An arginine on one of the target's helices holds a positive charge beside a greasy patch of methionine and leucine. The target is the pyridoxamine 5'-phosphate oxidase putative domain-containing protein from Bradyrhizobium, and facing it is an 88-residue minibinder. All the structures and binding outcomes here come from computation, and none is measured.

Target sequence: MERSTALMSLVEGSIFHATTPNGASYICLVTLIANGQIWARRVTTQEPLVFDRTTGIAEVGDDSVMCTIDSTAPLPTDIHEVLLQLDRRYGAGHDPRLRREEMNALLFVGPFWRAHPL

Starting binder: SSIWRRIRRFREELIDELLEDVNEIREDRRLTRREKRRAMREVIRRARRKIREFLREIGAQGNGDVFLIKAILQDQFSSLVDNLEALL

The predicted pose of the binder on its target:
């Protein structure tokens, strides 16, 4: 699948994977698509990000490290729903305890997305 | 068969341990963000070591049938916990 087609397939509610050159892992939920940008929230930390829709690149951190979308493969429905539930469980200032099914989802998605790269 | 029960048991025990260790770190209000990242990296390193030891154990006990199973397990397990870096 071509990269540009994959990036254009993202819609609000999509979950995708991105990474930095040093191997950091970003599990991102699309919150808005507008003005040639993909607005996202990192499910596991709640960090907001803005990706250029054409390049699939966002700048992260104070050092402007490049974070690049490296898979948009749709997750199995049950795994997708678990990650949506985790995102919804974040409240003011506190990381929720992970449930067993959320840990299982985190362990599942890494190998899954590596098998379906852009 | 008994090899797949051992694999399932190992995976379940690993998940239980990861949940306990990860959640202890996430809840700890005394740790700074940097200290939590360091502690989390140690949890991940320990989990990787346990996976390597398990795969070595399975391979050492194998006859011809286990060789193919080992190759499949190495492909699936070798970086299984790496995506926990997403919690950092």
């Amino acid at each position: 699948m071509e990269r540009s087609t994959a990036l254009m397939s993202l819609v609000e509610g999509s979950i995708f994977h991105a990474t930095t050159p040093n191997g950091a892992s970003y599990i991102c939920l699309v919150t808005l698509i507008a003005n040639g940008q993909i607005w996202a929230r990192r499910v596991t930390t709640q960090e907001p990000l803005v990706f250029d829709r054409t390049t699939g690149i966002a700048e992260v951190g104070d050092d402007s490290v490049m974070c690049t979308i490296d898979s948009t493969a749709p997750l199995p429905t049950d795994i997708h729903e678990v990650l949506l539930q985790l995102d919804r469980r974040y409240g003011a200032g506190h990381d929720p305890r992970l449930r067993r099914e959320e840990m299982n989802a985190l362990l599942f998605v890494g190998p899954f997305w590596r098998a379906h790269p852009l | 068969s008994s090899i797949w029960r051992r694999i399932r048991r190992f995976r379940e025990e690993l998940i239980d341990e990861l949940l306990e260790d990860v959640n202890e770190i996430r809840e700890d209000r005394r740790l700074t963000r940097r200290e939590k990242r360091r502690a989390m990296r140690e949890v991940i390193r320990r989990a990787r070591r346990k996976i390597r030891e398990f795969l070595r154990e399975i391979g050492a006990q194998g006859n011809g049938d286990v060789f193919l199973i080992k190759a499949i397990l190495q492909d699936q397990f070798s970086s299984l916990v790496d995506n926990l870096e997403a919690l950092l």

Binder helix 1 runs past that arginine, R100, and the target loop before it. Binder helix 3 reaches from target R114 toward S25 and T44. Each mutant edits the running best binder, and its edits carry forward only if the prediction improves.

## Mutant 1: R26L + L80G + V81I

In helix 1, R26 hydrogen-bonds to target Y90 and the P96 backbone. In helix 3, L80 rests on target L107, which V81 grazes. Are these edits a help, a hindrance, or neither?

A predicted help, and this becomes the running best. L26 lies against target P96 and L98, G80 makes little contact, and binder R33 gains a salt bridge to target E47. Leucine plausibly suits the nonpolar part of the loop, though no edit earns the credit alone.

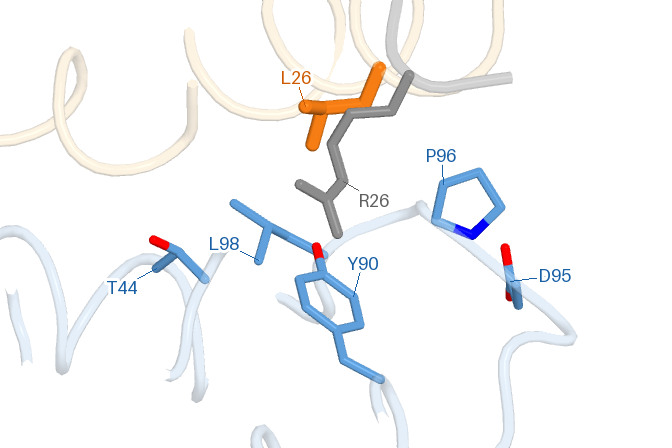
R26L, with the old side chain gray, the new one orange, and target residues including Y90, P96 and L98 blue. Each close-up shows one of several predicted models, with close polar atoms joined by dashes; the text follows the consensus of the predictions, so the two can differ.

## Mutant 2: R11W + S78E + A86S

R11 and S78 have no lasting contacts, while A86, near the end of helix 3, sits against target S25 and I27. Is there any binding benefit here?

Yes, a predicted benefit, so these edits join the running best. W11 covers target L107, S86 keeps alanine's contacts, and E78 finds no steady partner. Binder D75 also pairs with target R114. Burying leucine under tryptophan is a likely contributor.

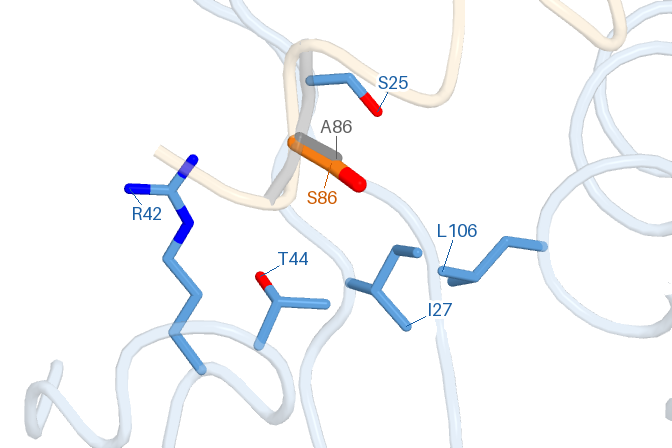
A86S beside target S25, I27, R42 and T44.

## Mutant 3: E12K + D16R + S86N

E12 and D16, in helix 1, form salt bridges with target R100, and the S86 backbone hydrogen-bonds to target R42 and T44. Would you expect these edits to loosen the hold?

Yes, the modelled hold loosens. K12 and R16 only brush target R100, probably because like charges repel. N86 bonds to target S25 but gives up I27 and R42.

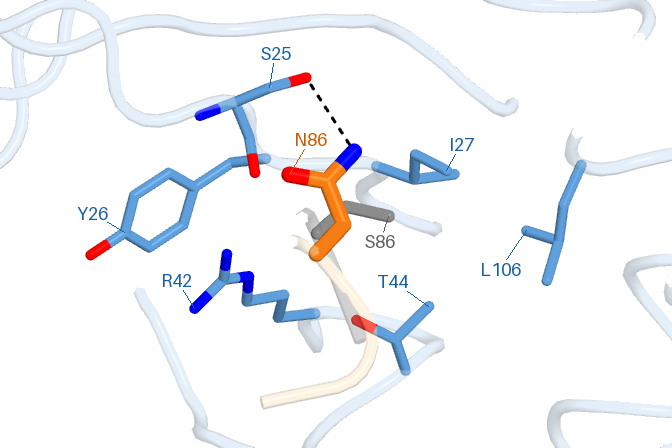
S86N among target S25, I27, R42 and T44.

## Mutant 4: Q76L + S86Y + L88Q

Q76 leans on target P111, S86 on target S25 and I27, and the terminal L88 skims target R42 and T45. Is there any binding penalty?

Yes, a large predicted one, although Q88 adds a backbone bond to target T44. Y86 trades target S25 and I27 for packing on A24 and R42, suggesting that the ring cannot fit where serine sits.

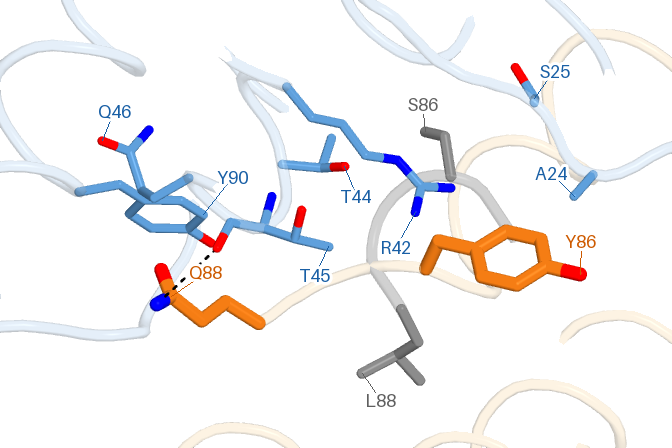
S86Y + L88Q near target A24, R42, T44 and T45.

## Mutant 5: L19A + E27N + R33Q

L19 nestles against target L98, R99, R100 and M103. E27 pairs with target R97, and R33, in helix 2, with target E47. How does this mutant compare with the running best?

It is predicted to underperform. A19 scarcely reaches target M103, and the neutral amides cannot form salt bridges. Lost packing and lost attraction may both matter.

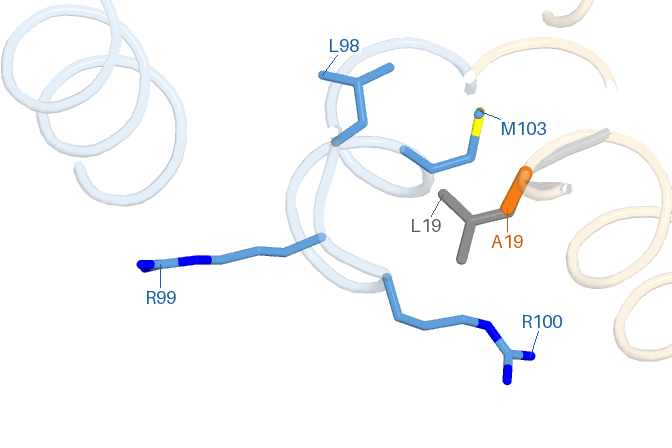
L19A facing target L98, R99, R100 and M103.

## Mutant 6: D16W + N23Q + L84F

D16 pairs with target R100, N23 bonds to the backbone of target L98, and L84 sits among target M103, L106 and L107. What is your verdict: help, hindrance, or neither?

A severe hindrance in the prediction, which finds no reliable placement for the binder. Crowding by larger side chains is possible, but there are no trustworthy contacts to confirm it.

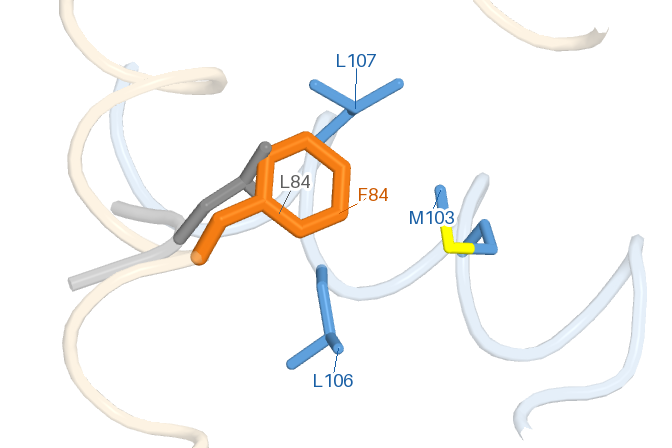
L84F with target M103, L106 and L107.

## Mutant 7: L26T + R33A + N83H

L26 covers target P96 and L98, R33 pairs with target E47, and N83 hydrogen-bonds to target S25 and the L106 backbone. Does the grip slacken?

Yes, the computed grip is weaker. H83 keeps target S25 but loses the backbone bond, perhaps because a ring cannot mimic the amide's geometry. The shorter T26 and A33 also surrender contacts.

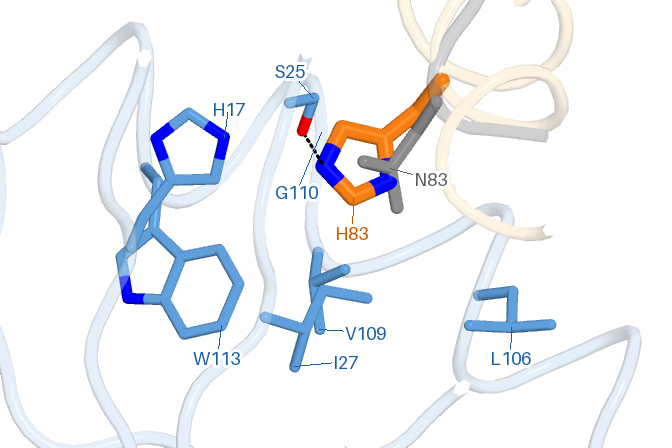
N83H near target S25, I27, L106 and G110.

## Mutant 8: L26F + E27I + L84I

L26 and E27 meet the target loop from P96 to L98, while L84 lies on target M103, L106 and L107. Is anything gained?

No, predicted binding falls sharply. F26 keeps leucine's partners, but binder I27 cannot form the salt bridge to target R97. I84, W11 and I15 all lose target L107, so poorer coverage of that leucine may be costly.

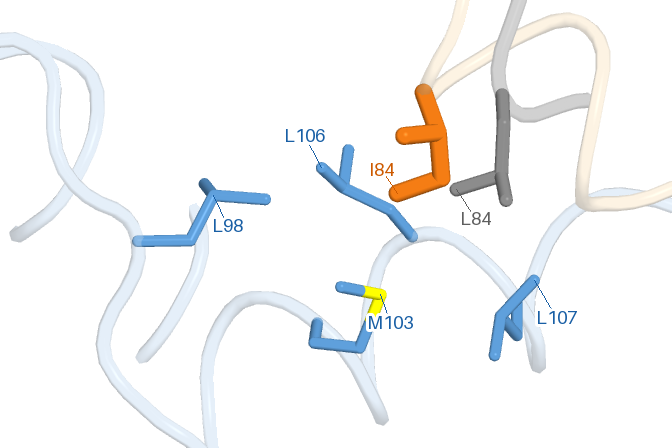
L84I among target L98, M103, L106 and L107.

## Mutant 9: I15S + N23V + L26W

Along helix 1, I15 touches target R100 and L107, N23 bonds to the target L98 backbone, and L26 meets target P96 and L98. Do these edits carry a cost?

Yes, a heavy predicted cost, with no dependable bound arrangement. Any explanation is therefore tentative: serine offers little greasy surface, valine's side chain cannot hydrogen-bond, and tryptophan needs room.

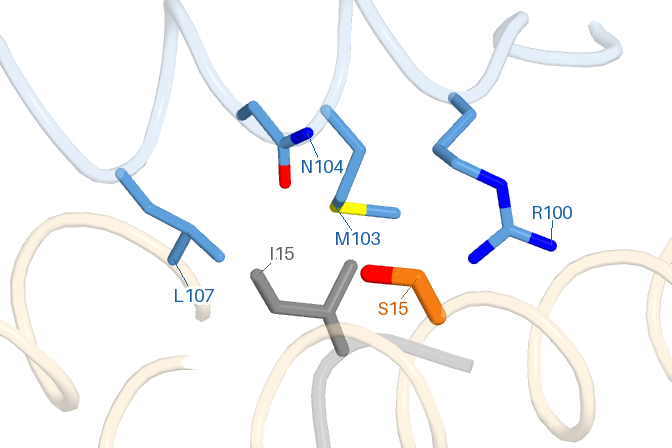
I15S with target R100, M103, N104 and L107.

## Mutant 10: L19E + G80P + L84G

L19 and L84 both press on target M103, and G80 lies lightly against target L106, L107 and P111. How would you rate this against the running best?

Far below it, by prediction. The binder shifts, E19 pairs with target R100 as E12 lets go, and G84 has no stable contact. Stripping away leucines probably hurts, and proline and glycine may also unsettle helix 3.

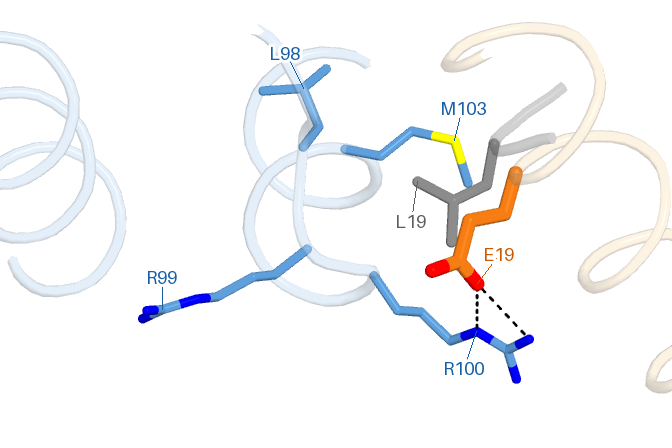
L19E beside target L98, R100 and M103.

## Mutant 11: R33Y + S79I + G80V

R33 pairs with target E47, S79 rests on target P111, and G80 just reaches the same target helix. Help, hindrance, or neither?

A major predicted hindrance. I79 meets target R114 and V80 meets target L107 and P111, yet W11 leaves target L107, and binder positions 12, 33 and 75 lose their salt bridges. The added bulk may wedge the surfaces apart.

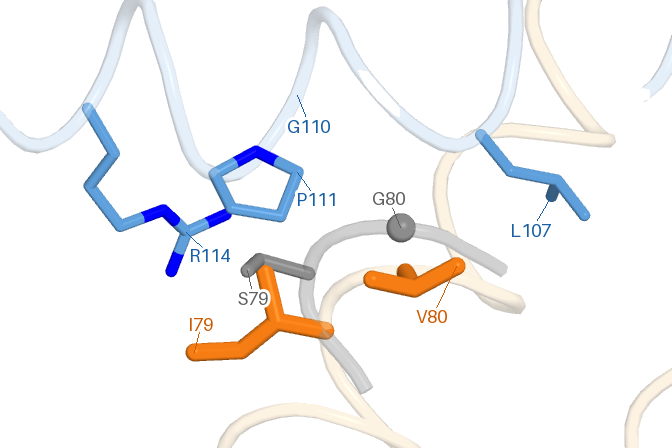
S79I + G80V against target L107, G110, P111 and R114.

## Mutant 12: W11Y + E12L + Q76M

W11 covers target L107, E12 bonds to target R100, and Q76 touches target P111. Would you expect a looser hold?

The modelled hold is about unchanged, so the running best stays. Y11 keeps target L107 and hydrogen-bonds to N104, while binder I15 and L18 gain packing on target M103. These gains may offset the bonds lost with E12.

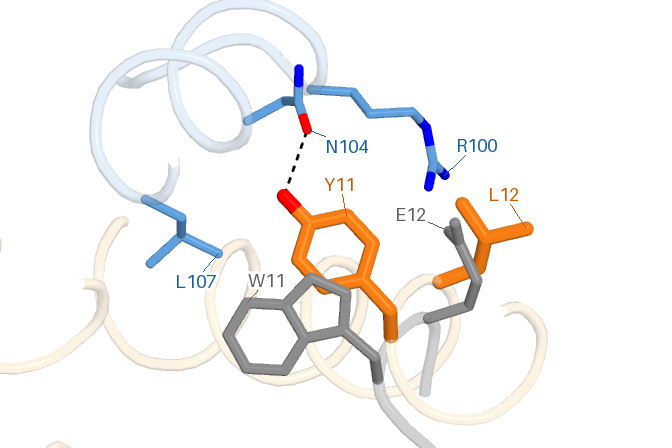
W11Y + E12L near target R100, N104 and L107.

## Mutant 13: D16E + L19M + L26K

D16 pairs with target R100, while L19 and L26 share target L98. Does binding benefit?

No, this is a large predicted liability. E16 keeps its salt bridge and K26 bonds to target Y90, but neither M19 nor K26 holds target L98, and binder E12 releases target R100. Uncovering the loop's leucine may outweigh the new bond.

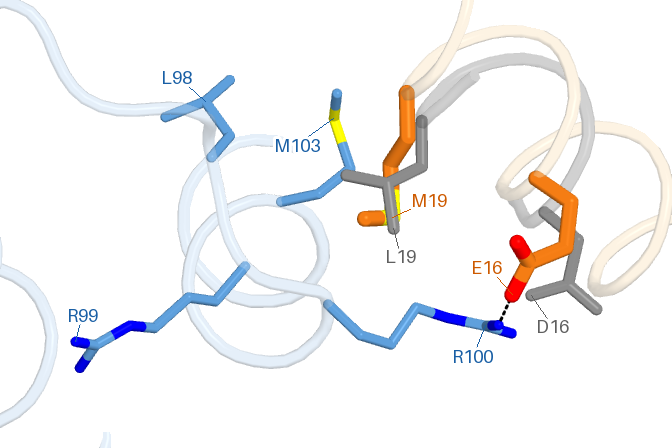
L19M + D16E facing target L98, R99, R100 and M103.

## Mutant 14: L18D + L19T + L87Y

L18 grazes target M103, L19 sits firmly against it, and L87 tucks between target T44, L98 and L106. Is there a penalty?

Yes, the prediction worsens. Y87 reaches target S25, I27 and V109 but leaves L98, while D18 and T19 make only glancing contact. Polar side chains probably suit the methionine patch poorly.

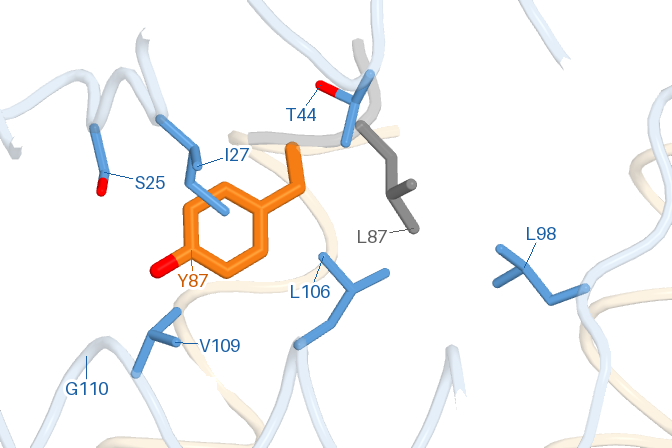
L87Y among target S25, I27, T44, L98 and L106.

## Mutant 15: D16E + D75L + L87F

D16 and D75 pair with target R100 and R114 respectively, and L87 contacts target T44, L98 and L106. Does this beat, match or trail the running best?

It is expected to trail. F87 retains leucine's partners and adds target Y90, and E16 stays paired, but binder positions 12 and 75 lose their salt bridges. The cost may lie more in charge than in the ring.

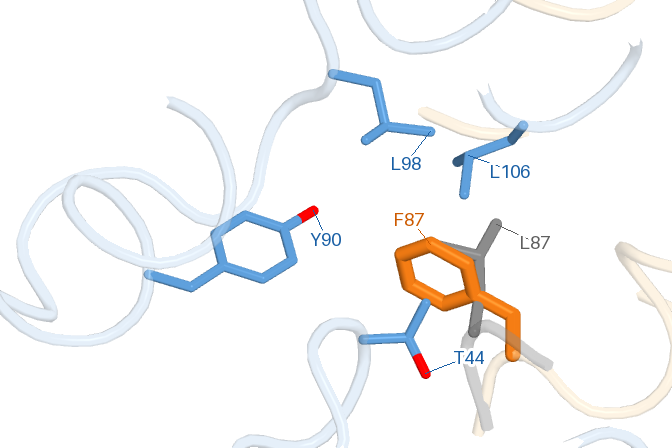
L87F beside target T44, Y90, L98 and L106.

## Mutant 16: N23V + S86L + L88E

N23 bonds to the target L98 backbone, S86 fits against target S25 and I27, and L88 skims target R42 and T45. What is your verdict?

A serious predicted hindrance, leaving the binder's position uncertain. Contacts cannot explain it, though earlier mutants with N23V or a larger residue at binder position 86 also fare badly.

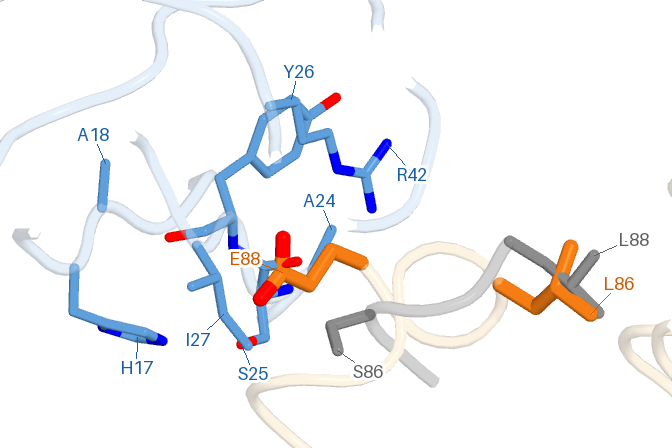
S86L + L88E, overlaid on the running best's pose, near target H17, S25, I27 and R42.

## Mutant 17: L26Q + L87A + L88F

L26 and L87 both touch target L98, while L88 hardly engages the target. Will the hold loosen?

Yes, greatly, in the model. F88 settles on target T44 and L106, where A87 no longer packs, but Q26 and A87 both lose target L98. The neighbouring ring appears to be an incomplete substitute for binder L87.

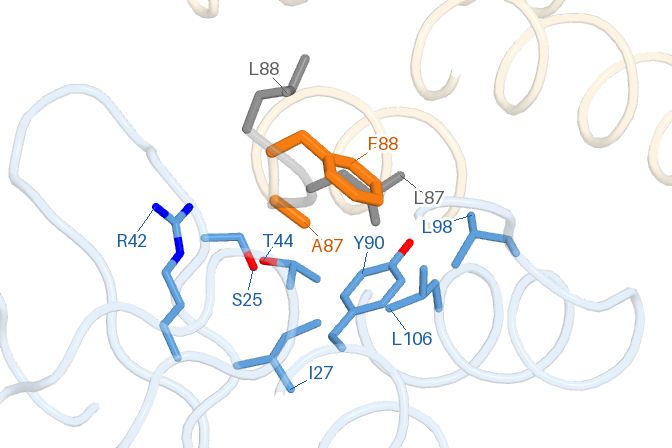
L87A + L88F near target R42, T44, L98 and L106.

## Mutant 18: L19F + L26Y + L88F

L19 spans target L98, R99, R100 and M103, L26 covers target P96 and L98, and L88 brushes target R42 and T45. Do aromatic rings bring any benefit?

None: predicted binding is far weaker. Y26 bonds to target Y90, but F19 loses target L98 and F88 finds no lasting partner. Binder W11 and E12 lose contacts too, suggesting that the rings disturb how helix 1 sits.

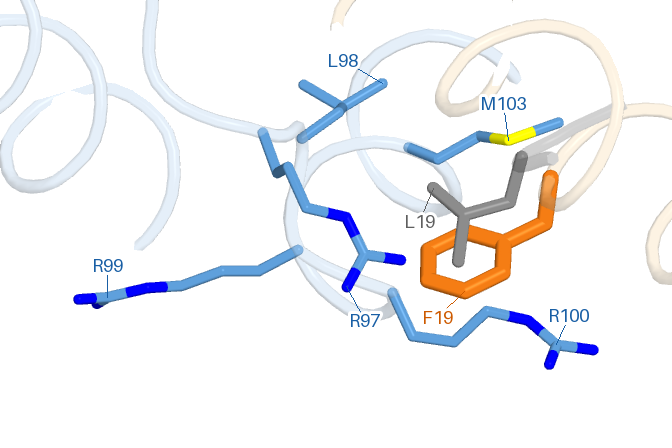
L19F against target R97, L98, R100 and M103.

## What this target wants

The best design is mutant 2, which carries R11W + R26L + S78E + L80G + V81I + A86S. It is predicted to bind far better than the start, with a confidently modelled interface.

Final binder: SSIWRRIRRFWEELIDELLEDVNEILEDRRLTRREKRRAMREVIRRARRKIREFLREIGAQGNGDVFLIKAILQDQFESGIDNLESLL

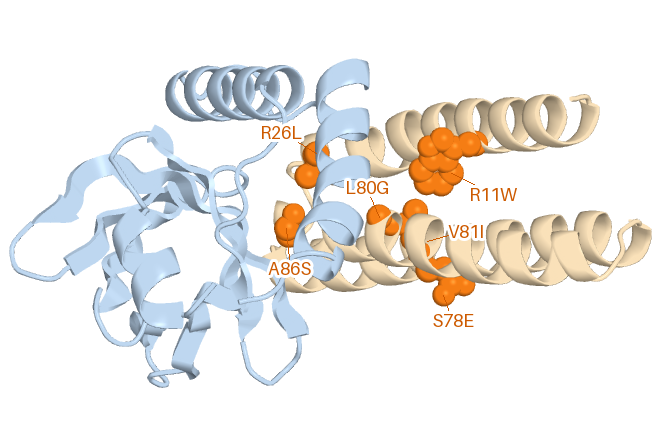
The final complex, with the target pale blue, the binder pale orange, and side chains that differ from the start as orange spheres.

The predictions favor nonpolar cover over target L98, M103, L106 and L107, supplied by binder leucines at 19, 26, 84 and 87, along with I15, V22 and an aromatic ring at 11. Around this core, they favor complementary charges: binder D16, E27, D75 and R33 opposite target R100, R97, R114 and E47 respectively. Binder E12 also pairs with target R100, but seems replaceable when other contacts compensate. The asparagines at binder positions 23 and 83 hydrogen-bond to the target's backbone, and small residues appear to suit binder positions 79, 80 and 86.

The predictions disfavor bulk at those small positions, positive charges facing target R100, and reshaping the core leucines, even with other greasy residues. Because every mutant combines edits, each single-position preference remains an inference.